# Binding SH3BGRL with an antibody Fv, round by round

The target is the human adapter protein SH3BGRL: VIRVYIASSSGSTAIKKKQQDVLGFLEANKIGFEEKDIAANEENRKWMRENVPENSRPATGYPLPPQIFNESQYRGDYDAFFEARENNAVYAFLGLTAPPGSKEAEVQAKQQA

The starting binder, numbered sequentially along each chain: VH: EVQLVESGAEVKKPGSSVKVSCKASGGPFSNYAISWVRQAPGQGPEWMGGIIPILGIAKYAPKFQGRVTITADDFAGTVYMELSSLRSEDTAMYYCAKDSSGWYDFDYWGKGTTVTVSS VL: QSVLTQPPSVSAAPGQKVTISCSGSSSNIGNDYVSWYQQLPGTAPKLLIYENNKRPSGIPDRFSGSKSGTSATLGITGLQTGDEANYYCGTWDSSLSAYVVFGGGTKLTVL

Backbone model:
């Protein structure tokens, strides 16, 4: 299952928008997911902090939500998600198989040809 | 260079409250945390709580839960700590400290401000 | 009584080596990163070691940290008179609710 770590209490417009963009995309494409709120649950915050790879952490400060996992496997942050969406590679980014007939499936078939 | 500046020293009566501010140089906060740590004369540091302003998350040590409130004005780059129901045991140096790595390792400390509680 | 236990004092001569221990439990040192702080008289604490064994920029390599099980150790080699200070370990404790704890401190005297 896809797990998206978010902070429901964030006062940052940028963070709120990034979280909405990720969650809205998953919802619109009927991709099953769980929200993990790091503001409501300290265990979620500790887990996110420990499981974002060192090379994916900012030079200073905490790794900021949204952070995207497939089960326990780290997939990326908002920038990685945005790049995957721009390249029609979101299912691959999430570690999922693109639906047959989707634009991503068509792009993947073309690249193998 | 990051600098943290606490508000001026306070003398308070038992039973009152104190609110201390901590201003970070360079304006609004980024993605780091600010904690309040106090140190009574001749004793070690004691973490009171902290806040991650961009996330709106505040956390308090169990000893201070219910007496301390930590808030931030992200636009002003300022964090506040309010300690209520003051007692003589609350007489201490109060520091704000910055945690840049996310692992509660305080890499920058203010010079501290004294709160004295006496009748 | 401190959640993290440190010896109250240690001493050694200039040029020698000293270690300072910090004993905790599975709810703190056993499960979380340890940091070490130096506090010179009349000053705020200064970070010496973070993430068990890493040094911030500007900390000389004669300061080292290690962790084994539920204990952490600060090592200082080539002691200088300027190293005379109080030293504190710190970590995150999850036994009641997650919060930061410090040791009671160790006074280092350089004889």
């Amino acid at each position: 299952v896809i797990r998206v770590y978010i902070a429901s209490s964030s006062g940052s417009t940028a963070i709120k928008k990034k979280q909405q963009d990720v969650l809205g995309f998953l919802e619109a494409n009927k991709i099953g997911f769980e929200e993990k709120d790091i503001a409501a649950n300290e265990e979620n915050r500790k887990w996110m902090r420990e499981n974002v790879p060192e090379n994916s952490r900012p030079a200073t400060g905490y790794p900021l939500p949204p952070q995207i996992f497939n089960e326990s496997q780290y997939r990326g942050d908002y920038d990685a998600f945005f790049e995957a969406r721009e390249n029609n590679a979101v299912y691959a980014f999430l570690g999922l198989t693109a639906p047959p007939g989707s634009k991503e499936a068509e792009v993947q078939a073309k690249q193998q040809a | 260079e990051v600098q943290l500046v606490e508000s001026g020293a306070e003398v308070k009566k038992p039973g009152s409250s104190v609110k201390v501010s901590c201003k970070a140089s360079g304006g609004p906060f980024s993605n780091y945390a600010i904690s309040w740590v106090r140190q009574a004369p001749g004793q070690g540091p004691e973490w009171m709580g902290g806040i991650i302003p961009i996330l709106g998350i505040a956390k308090y040590a169990p000893k201070f839960q219910g007496r301390v409130t930590i808030t931030a004005d992200d636009f002003a780059g300022t964090v506040y700590m309010e300690l209520s129901s003051l007692r003589s045991e609350d007489t201490a140096m109060y520091y704000c400290a910055k945690d840049s790595s996310g692992w509660y390792d305080f890499d920058y400390w203010g010079k501290g401000t004294t709160v004295t509680v006496s009748s | 009584q401190s959640v993290l236990t440190q010896p109250p004092s240690v001493s050694a001569a200039p040029g020698q080596k000293v270690t300072i221990s910090c004993s905790g439990s599975s709810s703190n040192i056993g499960n979380d990163y340890v940091s070490w702080y130096q506090q010179l008289p009349g000053t705020a604490p200064k970070l010496l070691i973070y993430e068990n064994n890493k040094r911030p920029s500007g900390i000389p390599d004669r300061f080292s940290g290690s962790k084994s099980g539920t204990s952490a150790t600060l090592g200082i080699t080539g002691l200088q008179t300027g190293d005379e200070a109080n030293y504190y370990c710190g970590t995150w404790d999850s036994s009641l609710s997650a919060y930061v704890v410090f040791g009671g401190g160790t006074k280092l005297t350089v004889l």

All structures and binding effects here are computed rather than measured.

## Round 1: heavy proline 28 to threonine, light serine 94 to aspartate

With these replacements, binding is expected to decrease relative to the starting design, which remains the current lead. Neither original residue holds a steady target contact, nor does heavy Thr28. Light Asp94 forms a salt bridge with target Lys46, so the contacts do not explain the loss.

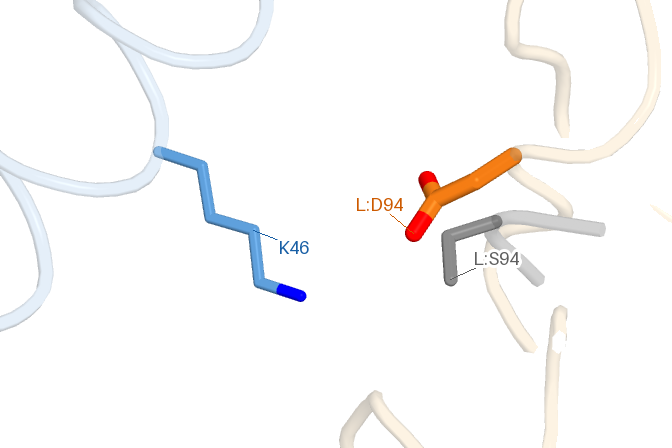
Light serine 94 to aspartate beside target Lys46, with the old side chain gray, the new orange and the target blue. These views use one predicted model apiece and draw its polar contacts as dashes; the text counts only contacts that most of the models share.

## Round 2: heavy serine 35 to histidine, heavy isoleucine 52 to methionine, light glutamate 51 to aspartate, light serine 94 to arginine

Built into the current lead, this set probably loosens predicted binding and is dropped. Light Asp51 and Arg94 gain salt bridges with target Arg49 and Glu43, respectively. However, heavy Met52 only grazes target Arg45, where isoleucine rests against both Arg45 and Tyr62, and backbone hydrogen bonds to target Gly61 and Tyr62 disappear. These losses may outweigh the new charge pairs.

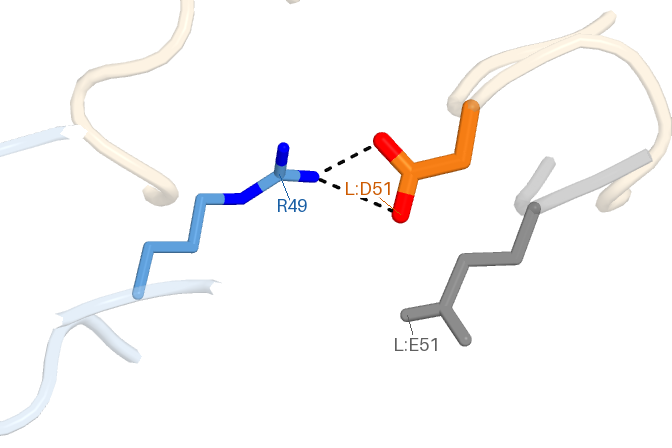
Light glutamate 51 to aspartate beside target Arg49.

## Round 3: heavy isoleucine 52 to methionine, heavy alanine 58 to threonine

This pair is a predicted improvement and is carried forward. Heavy Met52 now keeps isoleucine's contacts with target Arg45 and Tyr62, and heavy Asn31 also settles against that tyrosine. Heavy position 58 stays out of contact. Flexible methionine may fit this surface well, but neither replacement is tested alone.

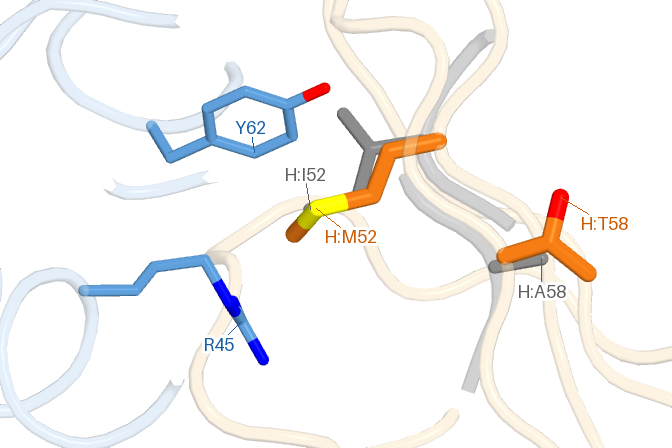
Heavy isoleucine 52 to methionine and alanine 58 to threonine, with target Arg45 and Tyr62.

## Round 4: heavy aspartate 105 to glutamate, light serine 94 to arginine

The binder bearing both is predicted to stick about as well as the current lead, which stands. Longer than aspartate, heavy Glu105 reaches target Arg49 for a new salt bridge. Light Arg94 pairs with target Glu50 but lies against the positive target Lys46, which may offset the gain.

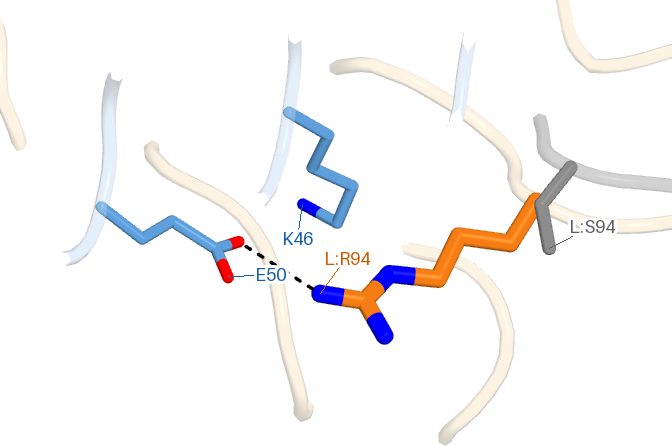
Light serine 94 to arginine beside target Lys46 and Glu50.

## Round 5: heavy aspartate 105 to glutamate, light lysine 54 to arginine, light serine 94 to arginine

This variant is modelled as slightly less able to bind and is set aside. Heavy Glu105 again reaches target Arg49, light Arg54 keeps lysine's bridge to target Glu54, and light Arg94 pairs with target Glu43. Heavy Asn31 and Met52 lose contacts with target Tyr62, a possible cause of the decline.

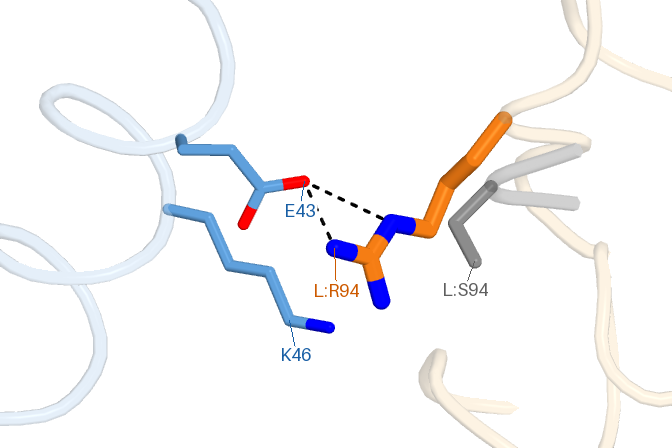
Light serine 94 to arginine beside target Glu43 and Lys46.

## Round 6: heavy tryptophan 103 to aspartate, light tryptophan 92 to tyrosine

Binding is expected to stay about level, so the current lead is unchanged. Heavy Asp103 keeps tryptophan's contact with target Arg49 and adds a salt bridge. Light Tyr92 still touches target Glu42, while adding contact with Lys46 and a hydrogen bond to Glu43. The polar gains may merely compensate for lost aromatic surface.

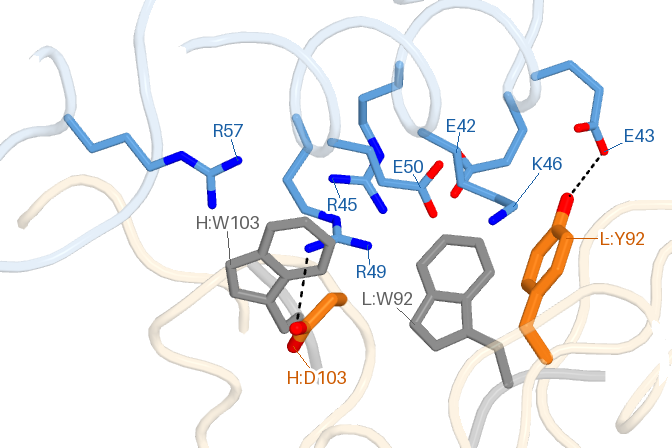
Heavy tryptophan 103 to aspartate and light tryptophan 92 to tyrosine, with target residues including Glu42, Glu43, Lys46 and Arg49.

## Round 7: heavy aspartate 105 to glutamate, light asparagine 31 to aspartate, light valine 100 to glutamate

Together these roughly preserve predicted binding and are not kept. Light Asp31 retains a backbone hydrogen bond to target Lys46 and adds a salt bridge, but light Lys54 loses its bridge to target Glu54. Neither new glutamate steadily contacts the target.

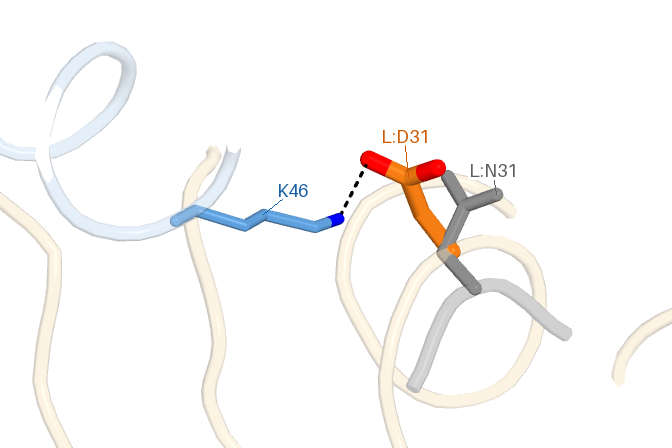
Light asparagine 31 to aspartate beside target Lys46.

## Round 8: heavy aspartate 105 to glutamate, light glutamate 51 to aspartate, light lysine 54 to arginine, light serine 94 to arginine, light valine 100 to glutamate

This combination is a computed improvement and becomes the current lead. Light position 51 trades a like-charged neighbour, target Glu54, for a salt bridge with target Arg49, which heavy Glu105 also engages. Light Arg54 and Arg94 pair with target Glu54 and Glu43, respectively.

Only light Asp51 and Glu100 distinguish this variant from round 5. Better charge matching at Asp51 is a plausible explanation, since Glu100 has no steady target contact, but their effects are not separated.

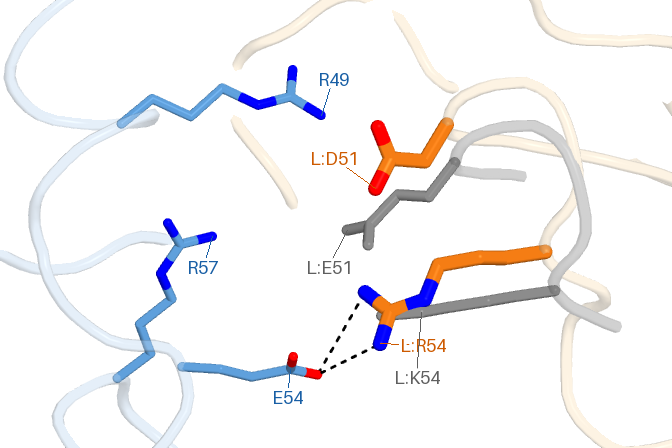
Light glutamate 51 to aspartate and lysine 54 to arginine, with target Arg49, Glu54 and Arg57.

## Round 9: heavy isoleucine 54 to threonine, heavy tryptophan 103 to asparagine, light aspartate 51 to glutamate, light arginine 94 to tyrosine

This binder is predicted to stick worse than the current lead and is dropped. Heavy Thr54 loses isoleucine's hydrophobic contact with target Ile15. Heavy Asn103 engages only target Arg49, whereas tryptophan also covers Glu42, Arg45 and Lys46 on that helix. Both light replacements give up salt bridges. Any of these losses could contribute.

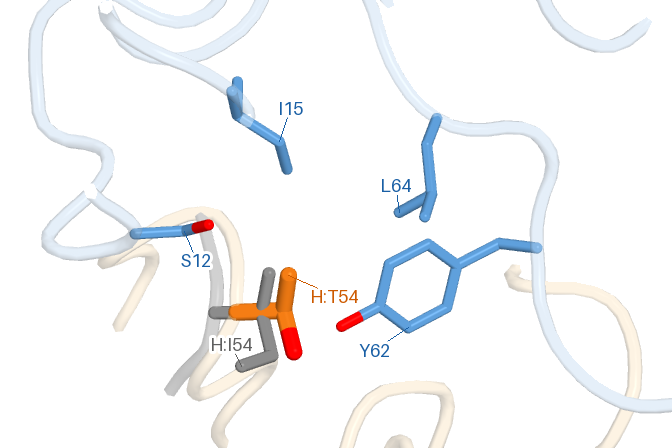
Heavy isoleucine 54 to threonine, with target Ser12, Ile15, Tyr62 and Leu64.

## Round 10: heavy glycine 102 to aspartate, light asparagine 31 to aspartate

The pair is expected to leave the binder less able to bind and is discarded. Heavy Asp102 bridges to target Arg57, while its backbone hydrogen bond moves from target Arg45 to Arg49. Light Asp31 gains a backbone bond to target Lys46, but light Tyr33 loses target Arg49 and Glu50. The rearrangement may cost more than it gains.

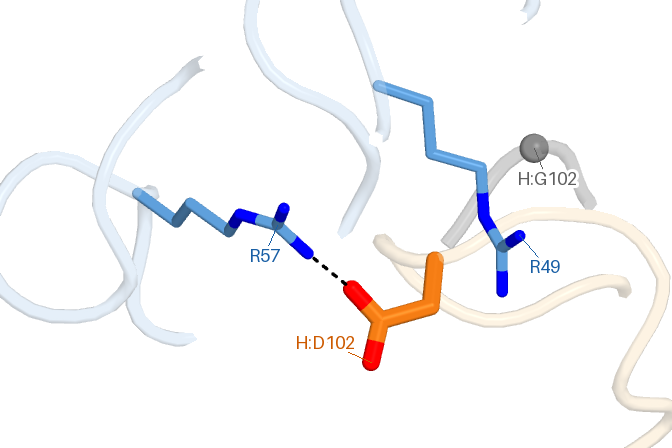
Heavy glycine 102 to aspartate near target Arg49 and Arg57, with the old binder overlaid on the new pose.

## Round 11: heavy serine 35 to histidine, heavy glycine 50 to serine, light asparagine 31 to aspartate, light serine 35 to tyrosine

With this set, binding is expected to increase, making it the current lead. Light Asp31 turns a glancing contact with target Lys46 into a backbone hydrogen bond, and light Tyr35 brushes target Arg49. Neither heavy replacement steadily touches the target. Heavy Tyr104 gains a hydrogen bond to target Glu42 and light Trp92 meets target Glu43, so the benefit may be indirect.

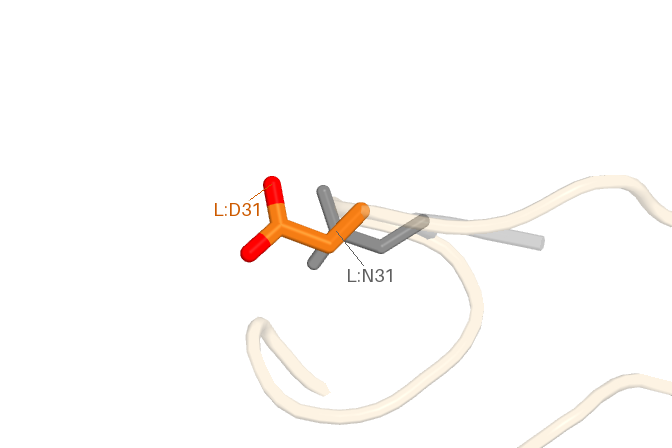
Light asparagine 31 to aspartate, with no target residue near enough to draw.

## Round 12: heavy serine 50 to glycine

Restoring glycine roughly preserves modelled binding, and the current lead keeps serine. Neither residue steadily contacts the target. Heavy Tyr104 switches its hydrogen bond from target Glu42 to Arg45, and bonds to target Ser10 are lost, apparently at little net cost.

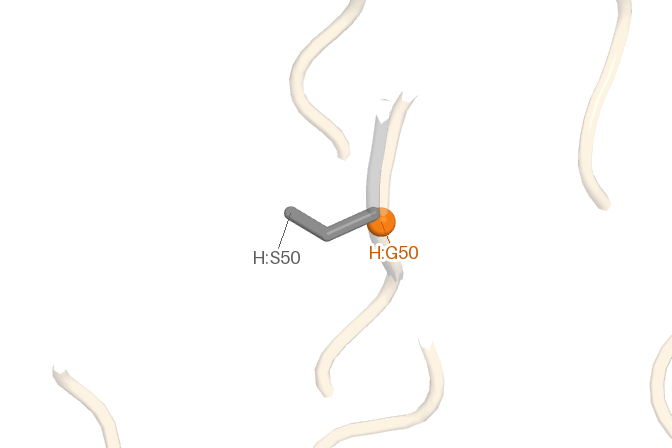
Heavy serine 50 to glycine, with no target residue near enough to draw.

## Round 13: heavy serine 50 to glutamate, light tyrosine 35 to serine

This pair is a large predicted setback and is dropped. Heavy Glu50 gains a salt bridge with target Arg45, but heavy Trp103 loses its packing against target Glu42 and Arg45. Light Ser35 gives up a faint contact with target Arg49. The longer, charged glutamate may disturb the surrounding fit.

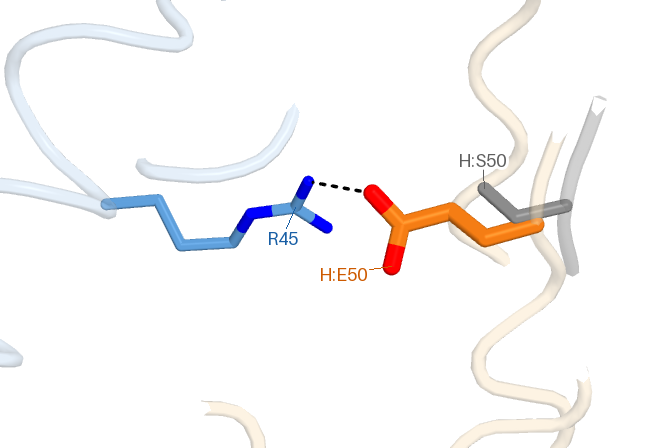
Heavy serine 50 to glutamate beside target Arg45.

## Round 14: heavy serine 50 to glycine, heavy serine 101 to glutamate, light tyrosine 35 to serine

The binder bearing these is predicted to stick far worse than the current lead, which stands. Heavy Ser101 skims target Arg49 and Tyr62, whereas glutamate lies against target Gly61. Heavy Ser100 loses its backbone bond with target Tyr62, and heavy Trp103 leaves target Glu42, suggesting that their loop accommodates glutamate poorly here.

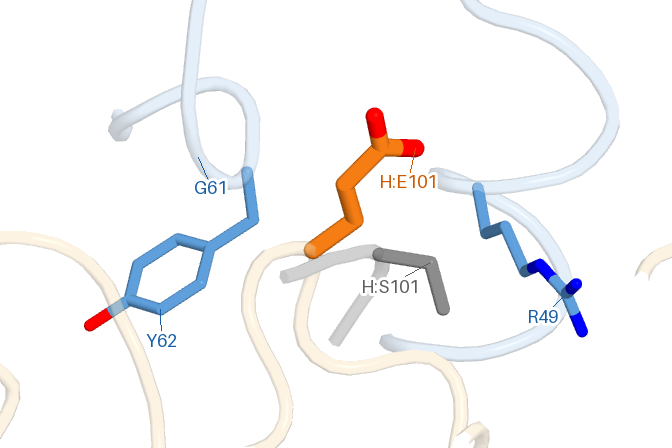
Heavy serine 101 to glutamate, with target Arg49, Gly61 and Tyr62.

## Round 15: heavy tyrosine 104 to aspartate, light aspartate 31 to tryptophan

This variant is modelled as far less able to bind and is discarded. Heavy Asp104 loses tyrosine's hydrogen bond to target Glu42; a short acid is probably a poor partner for that glutamate. Light Trp31 exchanges a backbone bond to target Lys46 for packing against target Glu43 and Lys46. Either replacement could be responsible.

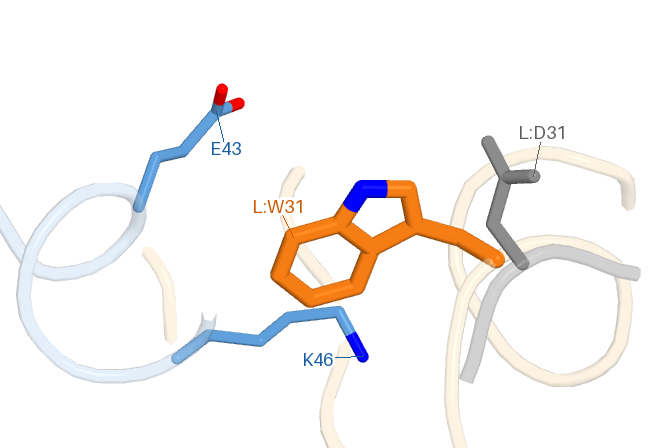
Light aspartate 31 to tryptophan beside target Glu43 and Lys46.

## Round 16: light tyrosine 35 to serine

With serine alone restored, binding is expected to increase slightly, and this becomes the current lead. Only a faint contact with target Arg49 disappears, which does not explain the gain. Together with round 12, this result points to heavy Glu50 and Glu101 as the likely problems in rounds 13 and 14.

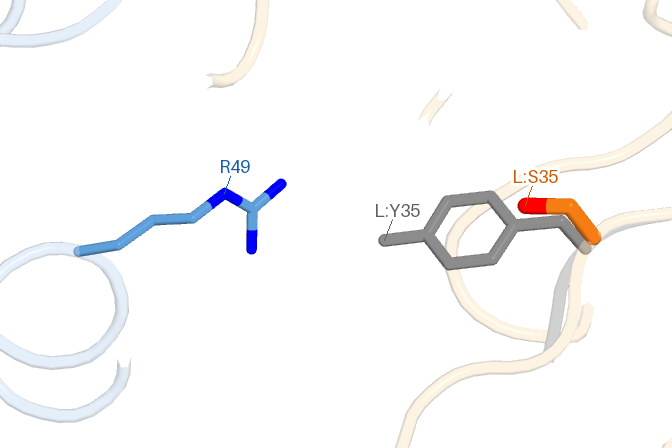
Light tyrosine 35 to serine beside target Arg49.

## Round 17: heavy glycine 102 to leucine

Leucine slightly loosens predicted binding, so glycine stays. Heavy Leu102 keeps the backbone bond to target Arg45 and adds packing against target Arg45, Arg49 and Tyr62. However, heavy Met52 loses target Tyr62 and heavy Trp103 loses target Arg45. As in round 10, a side chain here seems to displace existing contacts.

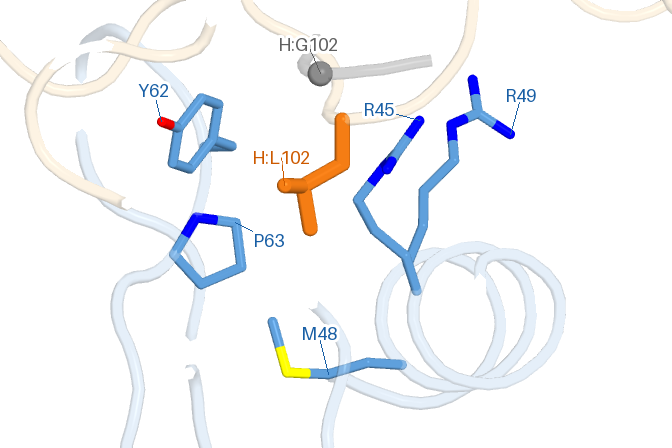
Heavy glycine 102 to leucine, with target residues including Arg45, Arg49 and Tyr62.

## Round 18: heavy leucine 55 to asparagine

Asparagine is a large computed setback and is not kept. Heavy Leu55 nestles against target Ala7, Tyr62 and Pro65 while its backbone bonds to target Ser9 and Ser10. The variant cannot be placed reliably on the target, so its contacts are unknown, but a polar amide probably suits this hydrophobic patch poorly.

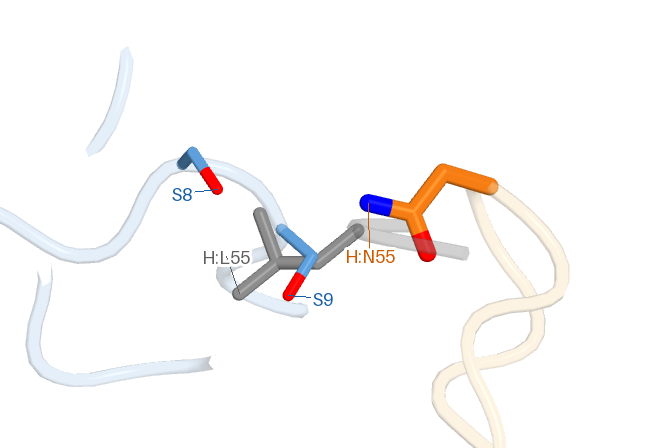
Heavy leucine 55 to asparagine near target Ser8 and Ser9, with the old binder overlaid on the new pose.

## Round 19: heavy histidine 35 to serine

The binder bearing serine is predicted to stick about as well as the current lead, so histidine stays. Neither residue steadily touches the target. Heavy Tyr104 and light Trp92 lose some contacts around target Glu42, perhaps offset by the tyrosine's new hydrogen bond to target Arg45.

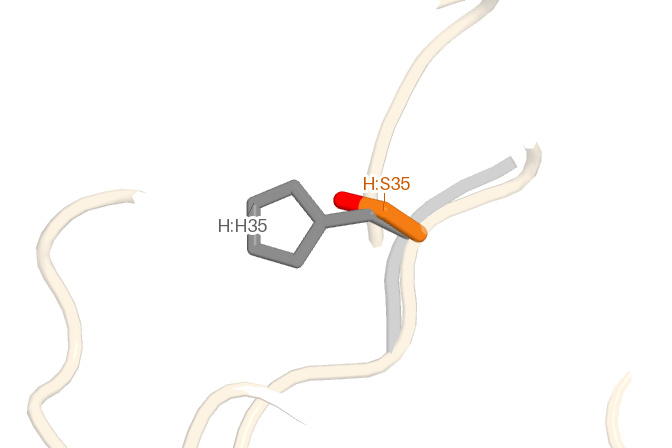
Heavy histidine 35 to serine, with no target residue near enough to draw.

## The final design and what SH3BGRL wants

The best design overall comes from round 16 and is predicted to bind far better than the start: VH: EVQLVESGAEVKKPGSSVKVSCKASGGPFSNYAIHWVRQAPGQGPEWMGSIMPILGITKYAPKFQGRVTITADDFAGTVYMELSSLRSEDTAMYYCAKDSSGWYEFDYWGKGTTVTVSS VL: QSVLTQPPSVSAAPGQKVTISCSGSSSNIGDDYVSWYQQLPGTAPKLLIYDNNRRPSGIPDRFSGSKSGTSATLGITGLQTGDEANYYCGTWDRSLSAYEVFGGGTKLTVL

It carries the replacements heavy His35, Ser50, Met52, Thr58 and Glu105, and light Asp31, Asp51, Arg54, Arg94 and Glu100.

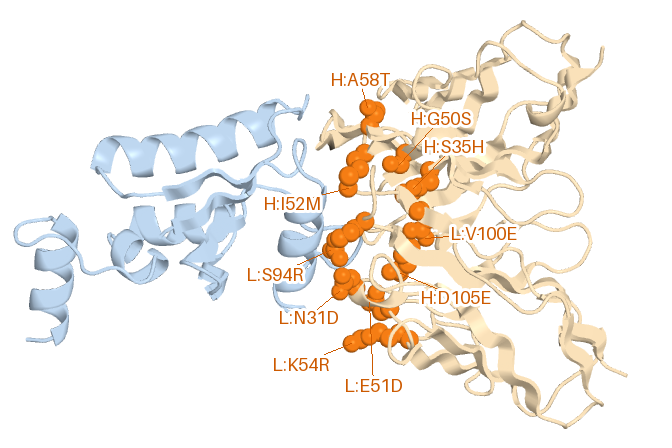
The final complex, with the target pale blue, the binder pale orange and changed side chains as orange spheres.

The predictions favor hydrophobic side chains at heavy 52, 54, 55 and 57, facing target Ala7, Ile15, Ile38, Tyr62 and Pro65, with the clearest evidence for heavy Leu55. Hydrogen bonds to target Ser9, Ser10 and Tyr62 surround this packing, those to Tyr62 coming from heavy Asn31 and Ser100.

Along the target's charged helix, the favored design places aromatics at heavy 103 and 104 and light 92, although heavy Asp103 with light Tyr92 is tolerated. Complementary charges appear to help in combination: acids at heavy 105 and light 51 for target Arg49, an acid at light 32 for target Lys46, and bases at heavy 59 and light 94 for target Glu42 and Glu43.

The predictions also favor small residues at heavy 50, 101 and 102. They argue against making heavy 55 polar, and against adding a salt bridge at the expense of existing packing and hydrogen bonds.